Researcher: The target is a DUF1488 family protein from Caballeronia, or possibly one domain of it: MRLATYRLLTPASFDFSYATSPTLPIKVPVPEPQISADKSNLTFILPRRGEPVTCIVSRAALEAYFWLAPNADDARTLTVFRNGFGRILAVAERKLLAHPSTHLELSAPDFAKS

The starting design is an 87-residue minibinder: SKAEREFEEMARKARKADKKEQVKIIKKFVAKLQDNLEEKEFQRMLRLTLRLAKKLGLDKLIEDYAEAVNGNPDHYKIAKEVLAEPN

In silico complex, binder last:
């Protein structure tokens, strides 16, 4: 992903919120995810130089490791995702390094531990 | 306020519970706070709730919370500040 083009097009205040997160391993903007029709998962796209990676994170993982209330609505689910994206991205990148793919599923076991 | 009364009731339950149950009680309460409060009031009640966790010896829970919200500078900062406080 090329952050240079993004910086040229955005106001400094927007660059601040995206570029200053100390928890993101690279300067990756938080994607706009989609919640599935049955609410069981949330899908987002990780841009890549080649083909983008379609990522699916389970609601169960968000409840277990990201403090999402079981009955939380969509707005709350999106907020929880954004708040935790640094960790979600780190786990996704680790899994992709081990098993390169254009499709990635993140479930509760992927966030267990360390 | 209603949030403060609910906090006191939750705190009373947590003090009587073992560590495993304390974790469950506090996690559920934080999620409830976030669902029901505007951001400024949430931050105030979050700090109060995490301070309770600190006094109960639940530092690991606070660390887990900080990691879960590391994309929110304000919530992350609150968690790290509470961890740094003396017991």

How does it sit?

Modeller: All structures and outcomes here are computed, and none has been checked by experiment. The binder's Lys27 and Val30, on helix 2, and Leu61 and Tyr65, on helix 4, gather around the target's loop residue Trp67. Binder Gln34 and Asp35 meet target Arg76, while Val69 and the following loop, Asn70 to Asn72, lie against target Asn83.

Researcher: What does H75N do? The binder's His75, on helix 5, only grazes target Asn83.

Modeller: The calculation strongly disfavors it. Asn75 still grazes Asn83, but the pose shifts: binder Asn70 gains contact with target Arg87, and binder Lys27 loses a hydrogen bond to the target's Ala64 backbone. Asparagine may support helix 5 poorly.

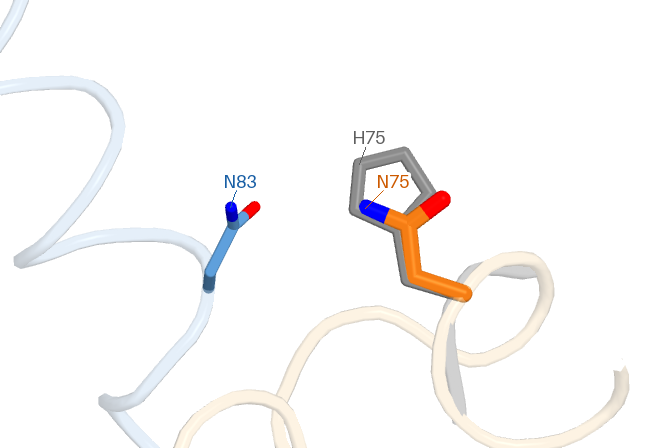
H75N near target Asn83, with the old binder laid onto the new pose, the old side chain gray, the new one orange and target residues blue. Dashes in these pictures mark polar contacts in a single prediction; the description keeps to bonds found in a majority of the models.

Researcher: And H75L, replacing the same histidine?

Modeller: This mutant is favored and becomes the current lead. Leucine hardly touches target Asn83 either, so contacts don't explain the gain. It may improve the binder's own packing.

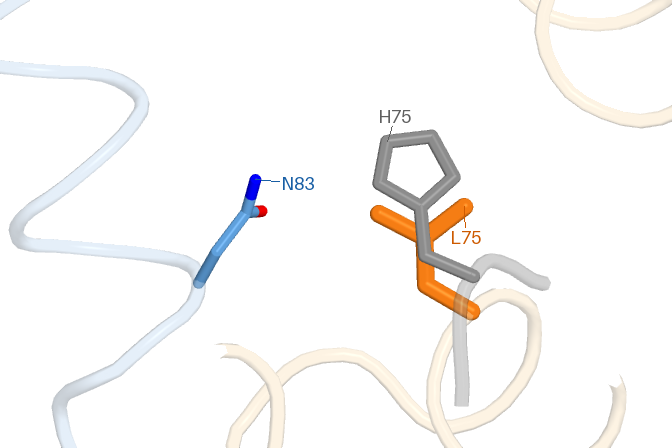
H75L beside target Asn83.

Researcher: What about K27S, D64T and E67S together? In the current lead, Lys27 rests on target Trp67, Asp64 on helix 4 brushes it, and Glu67 forms a salt bridge with target Arg87.

Modeller: They are heavily disfavored, and no reliable pose emerges. Losing the lysine's packing or the charge pair could matter, but the edits can't be separated.

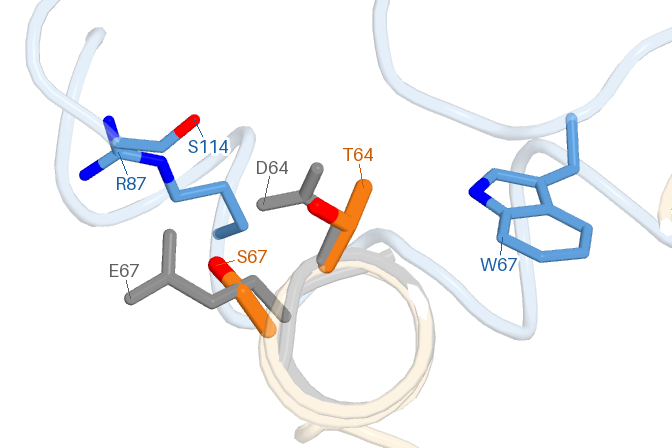
D64T and E67S laid onto the earlier pose, with target Trp67, Arg87 and Ser114.

Researcher: V69F changes the helix 4 valine that sits against target Asn83. How does it fare?

Modeller: It is strongly disfavored, leaving the binder without a dependable placement. A phenyl ring may be too bulky there.

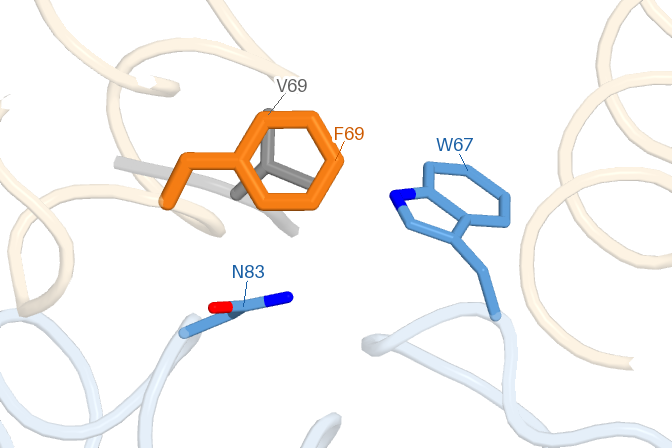
V69F with target Trp67 and Asn83.

Researcher: What happens with L75R, where the leucine skims target Asn83?

Modeller: The calculation comes down hard against it. Arginine makes the same marginal contact. Since leucine outdoes histidine, asparagine and arginine, I infer that this position prefers a nonpolar side chain.

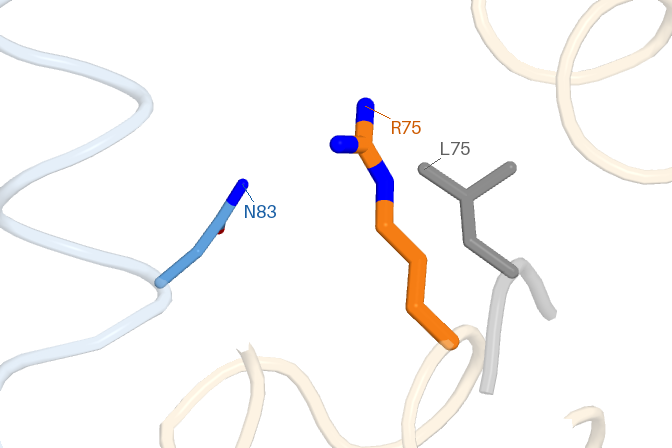
L75R beside target Asn83.

Researcher: And A31Q? In the current lead, this helix 2 alanine has no consistent contact with the target.

Modeller: The calculation favors it, so it joins H75L in the current lead. Gln31 lies against the target's Trp67 and Ala69 and hydrogen-bonds to the Trp67 backbone. The longer side chain apparently spans a gap that alanine leaves open.

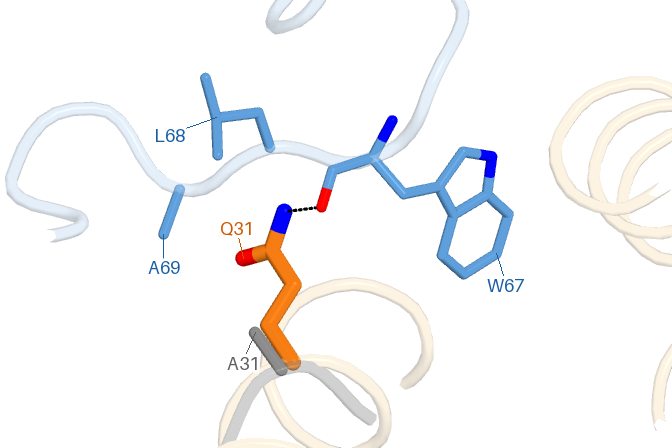
A31Q with target Trp67, Leu68 and Ala69.

Researcher: Y65F removes the hydroxyl from the binder tyrosine that leans on target Trp67. Does that matter?

Modeller: The calculation has no real preference, and the current lead keeps tyrosine. Phenylalanine leans on Trp67 too, suggesting the hydroxyl is dispensable.

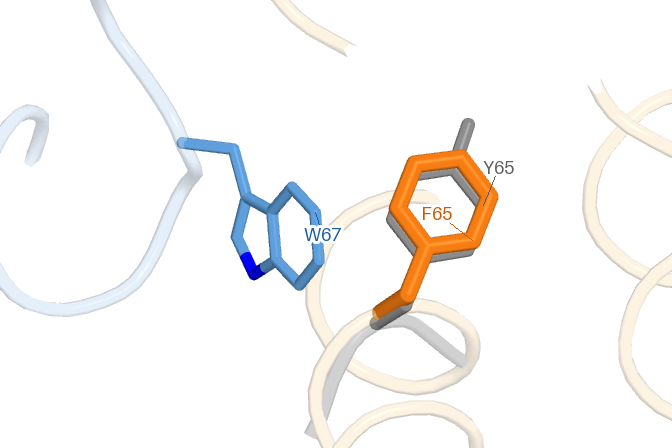
Y65F against target Trp67.

Researcher: What about N72Y? That binder loop asparagine touches target Asn83 and hydrogen-bonds to it.

Modeller: This mutant is sharply disfavored. Tyr72 still touches Asn83, but bonds only backbone to backbone. The small amide is probably a polar partner that the ring cannot replace.

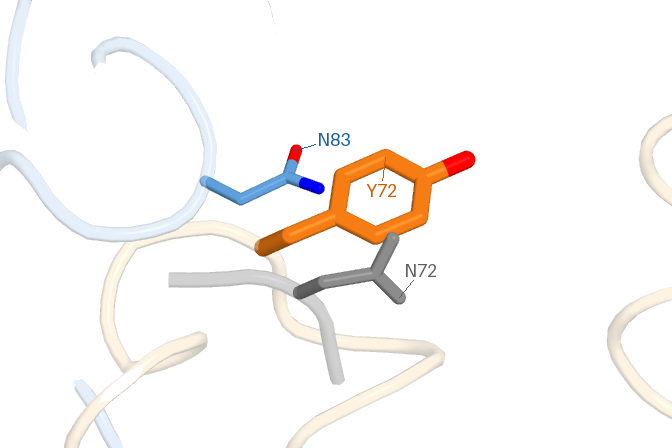
N72Y beside target Asn83.

Researcher: Suppose K27T, D35F and V69A come together. The old side chains contact target Trp67, Arg76 and Asn83 respectively, Asp35 through a salt bridge.

Modeller: The combination is strongly disfavored. Thr27 stays on Trp67. Phe35 trades the salt bridge for packing on target Ala72 and Arg76, with its backbone hydrogen-bonded to Arg76. Binder Ala69 scarcely reaches Asn83, and binder Gln34 stops packing on Arg76. Any of these changes could contribute.

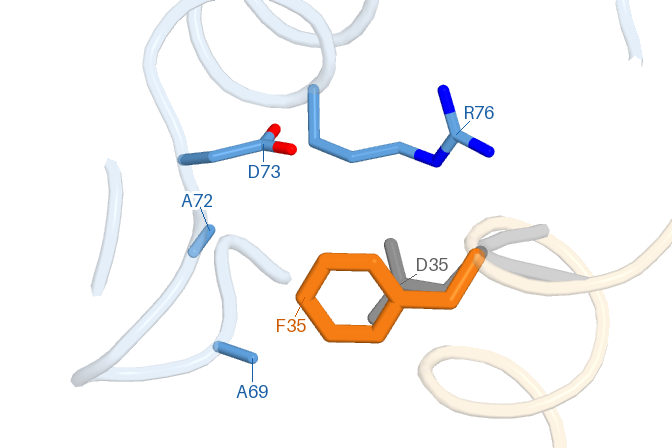
D35F, with the old binder laid onto the new pose, near target Ala69, Ala72, Asp73 and Arg76.

Researcher: How about D35Q, Y65V and N70E? Asp35 pairs with target Arg76, and Tyr65 contacts target Trp67. Asn70 bonds backbone to backbone with target Asn83, and also lies on target Gly86 and Arg87, hydrogen-bonding to their backbones.

Modeller: The calculation disfavors the set. Gln35 touches target Ala69 and bonds to Arg76 through its own backbone, Val65 stays on Trp67, and Glu70 keeps only the Asn83 bond. Helix 2 contacts also rearrange, with Gln31 bonding to the backbone of target Leu68 instead of Trp67. Glutamate may be too long for position 70, though this mutant can't establish that.

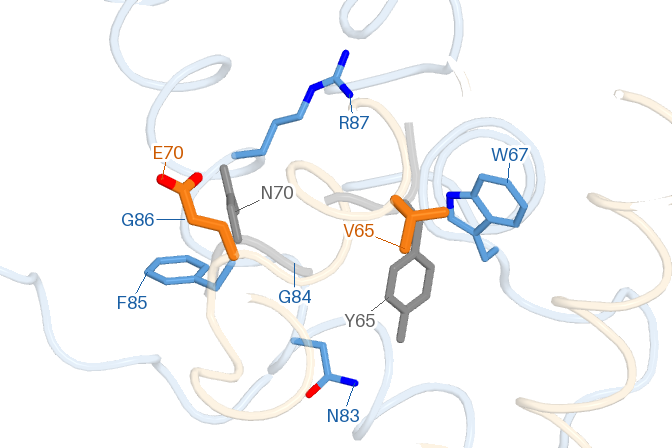
N70E and Y65V with target Trp67 and Asn83 through Arg87.

Researcher: And L83M? The binder's Leu83, on helix 5, makes no lasting target contact.

Modeller: It is neither favored nor disfavored, and isn't kept. Methionine also stays clear of the target, plausibly an even swap of nonpolar side chains.

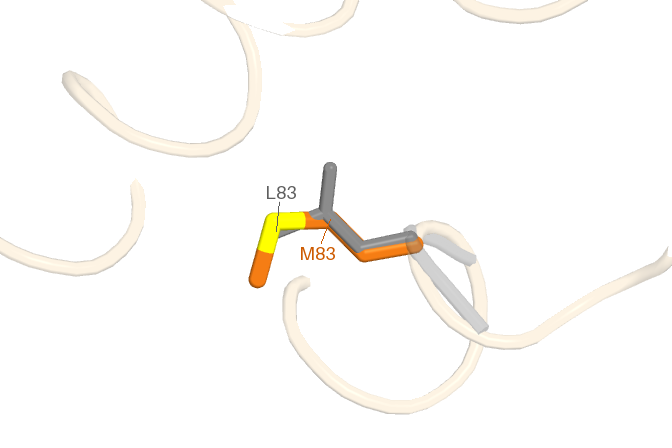
L83M, with the old binder laid onto the new pose and no target residue close enough to draw.

Researcher: What do K27W, Q31W and V69Y do? Lys27 and Gln31 both touch target Trp67, Gln31 also reaches target Ala69, and Val69 meets target Asn83.

Modeller: Together they are heavily disfavored. Both new tryptophans contact target Trp67, with Trp31 extending along the loop to target Pro70, and Tyr69 meets target Phe66, Asn83 and Gly84. But the pose shifts, and binder Asn70 loses its Asn83 bond and its packing on Gly86 and Arg87. The combined bulk may dislodge the binder's loop.

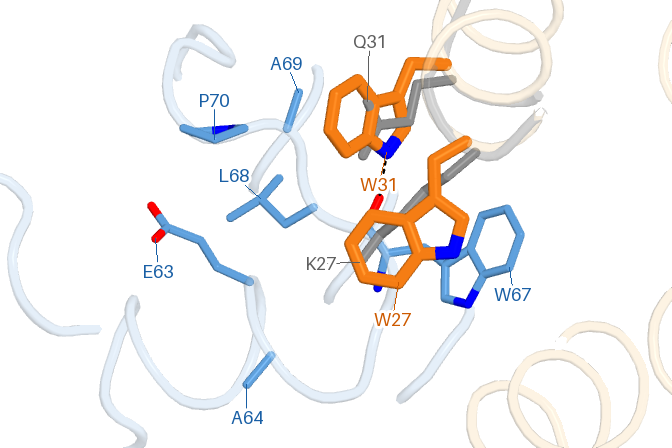
Q31W and K27W, with the old binder laid onto the new pose, near target Glu63, Ala64 and Trp67 through Pro70.

Researcher: What about K27R alone, at the lysine resting on target Trp67?

Modeller: The calculation treats it as roughly equal, so lysine stays. Arginine rests on Trp67 as well, presumably because it too is long, flexible and positive.

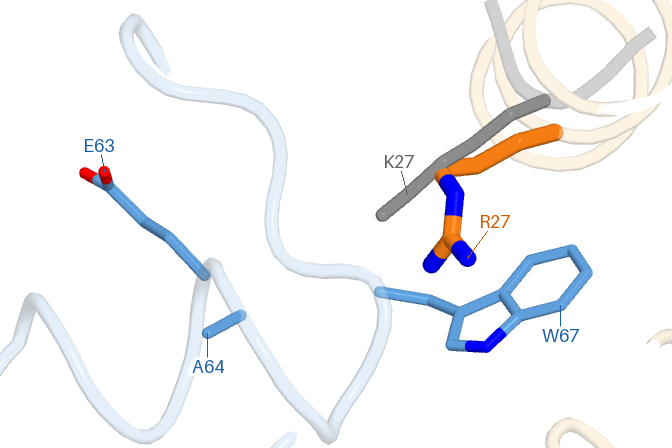
K27R with target Glu63, Ala64 and Trp67.

Researcher: And K27H, at that same contact?

Modeller: Histidine is strongly disfavored, and no trustworthy pose results. Being shorter, stiffer and mostly neutral, it may be unable to cover the tryptophan as lysine and arginine do.

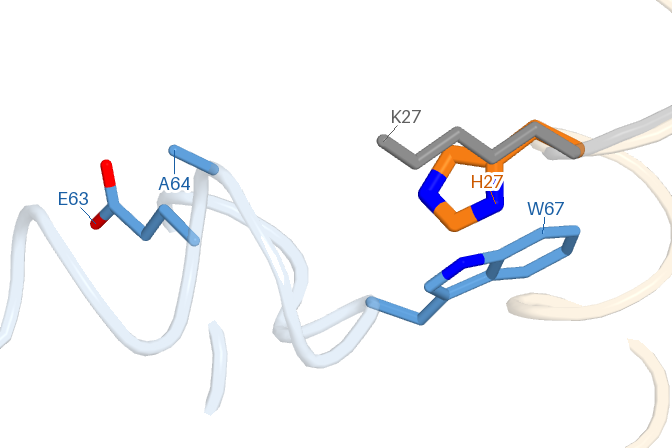
K27H laid onto the earlier pose, with target Glu63, Ala64 and Trp67.

Researcher: How does Y65V fare by itself, replacing the ring against target Trp67?

Modeller: It is disfavored. Valine still touches Trp67, but probably covers less of it than tyrosine or phenylalanine, and it suits helices less well. This edit could account for the setback with D35Q and N70E.

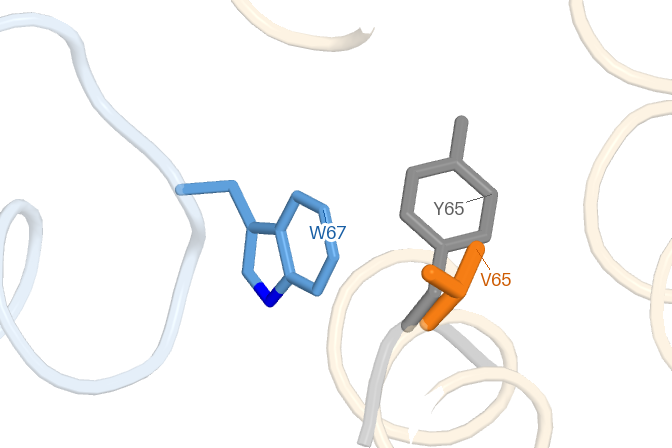
Y65V against target Trp67.

Researcher: Consider K27W, Q31K and N70V. Lys27 touches target Trp67, Gln31 touches target Trp67 and Ala69, and Asn70 bonds to the target backbone at Asn83, Gly86 and Arg87.

Modeller: The calculation strongly disfavors this mutant. Trp27 contacts target Ala64 and Trp67, while Lys31 lies along Trp67 to Ala69 without glutamine's hydrogen bond. Val70 keeps the Asn83 bond and touches Gly86, but cannot bond through its side chain. Lost polar contacts are a plausible cause, though no edit is isolated.

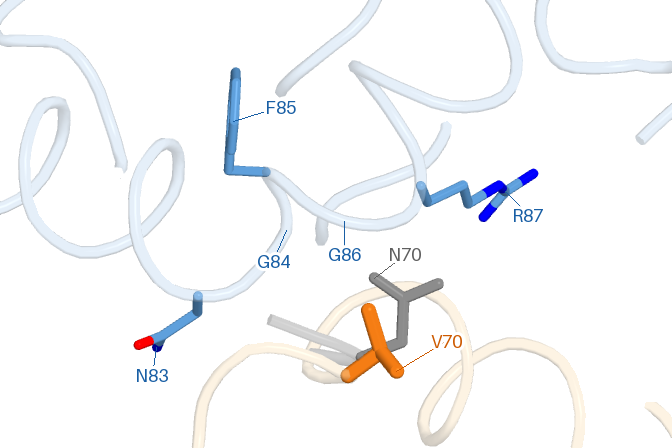
N70V with target Asn83 through Arg87.

Researcher: What about D35Q, N70D and A84E? Asp35 has its salt bridge to target Arg76, Asn70 has those backbone bonds, and Ala84 on helix 5 has no regular target contact.

Modeller: This mutant is favored by the calculation and becomes the current lead. Gln35 gives up the salt bridge, touches target Ala72 and bonds to Arg76 through its own backbone. Asp70 keeps asparagine's contacts, and Glu84 makes no steady ones. Gln31 loses its bond to the target's Trp67 backbone. Aspartate's charge may suit the backbone NH groups and nearby Arg87, but the credit belongs to the group.

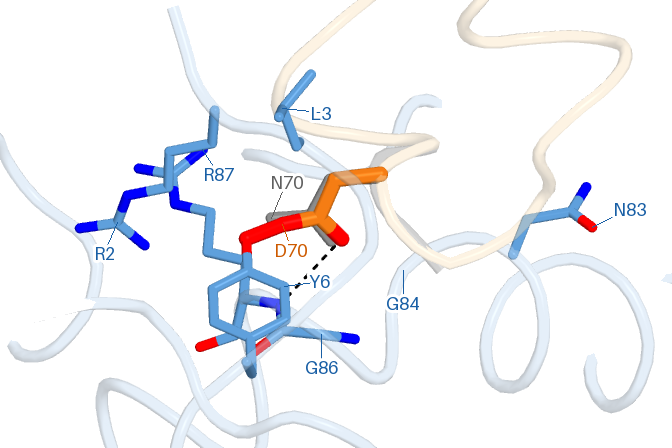
N70D with target Asn83, Gly84, Gly86 and Arg87, and nearby Arg2, Leu3 and Tyr6.

Researcher: Which design comes out best overall?

Modeller: That one, carrying A31Q, D35Q, N70D, H75L and A84E. It is strongly favored over the start, with a confidently predicted interface: SKAEREFEEMARKARKADKKEQVKIIKKFVQKLQQNLEEKEFQRMLRLTLRLAKKLGLDKLIEDYAEAVDGNPDLYKIAKEVLEEPN

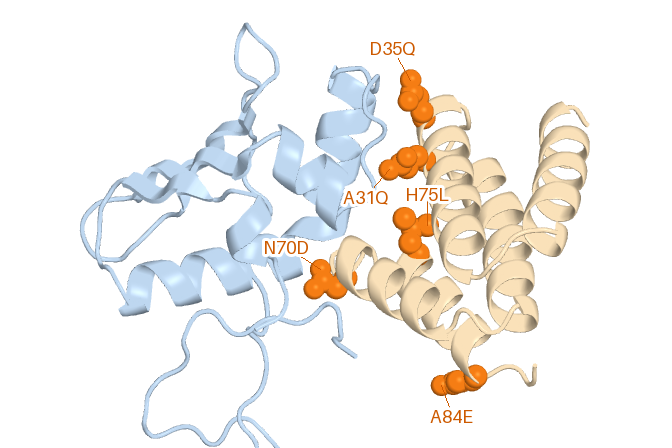
The final complex, with the target pale blue, the binder pale orange and side chains that differ from the start as orange spheres.

Researcher: So what does this target want from a binder?

Modeller: The predictions favor surrounding target Trp67 with a long, positive side chain at binder position 27, an aromatic ring at 65 and glutamine at 31, alongside Val30 and Leu61. At target Asn83, they favor the compact Val69 and a loop that hydrogen-bonds through Gly71, Asn72 and a short polar residue at 70, which also reaches target Gly86 and Arg87.

In the best design, binder Glu67 pairs with target Arg87 and Lys113, and the backbones of Gln34 and Gln35 hold target Arg76, where a salt bridge appears optional. At the interface's edge, leucine is preferred at binder position 75.

The predictions argue against histidine at 27, valine at 65, bulky rings at 69 or 72, and asparagine or arginine at 75. Extra contact appears to be a poor trade when it pulls the binder's loop off the target.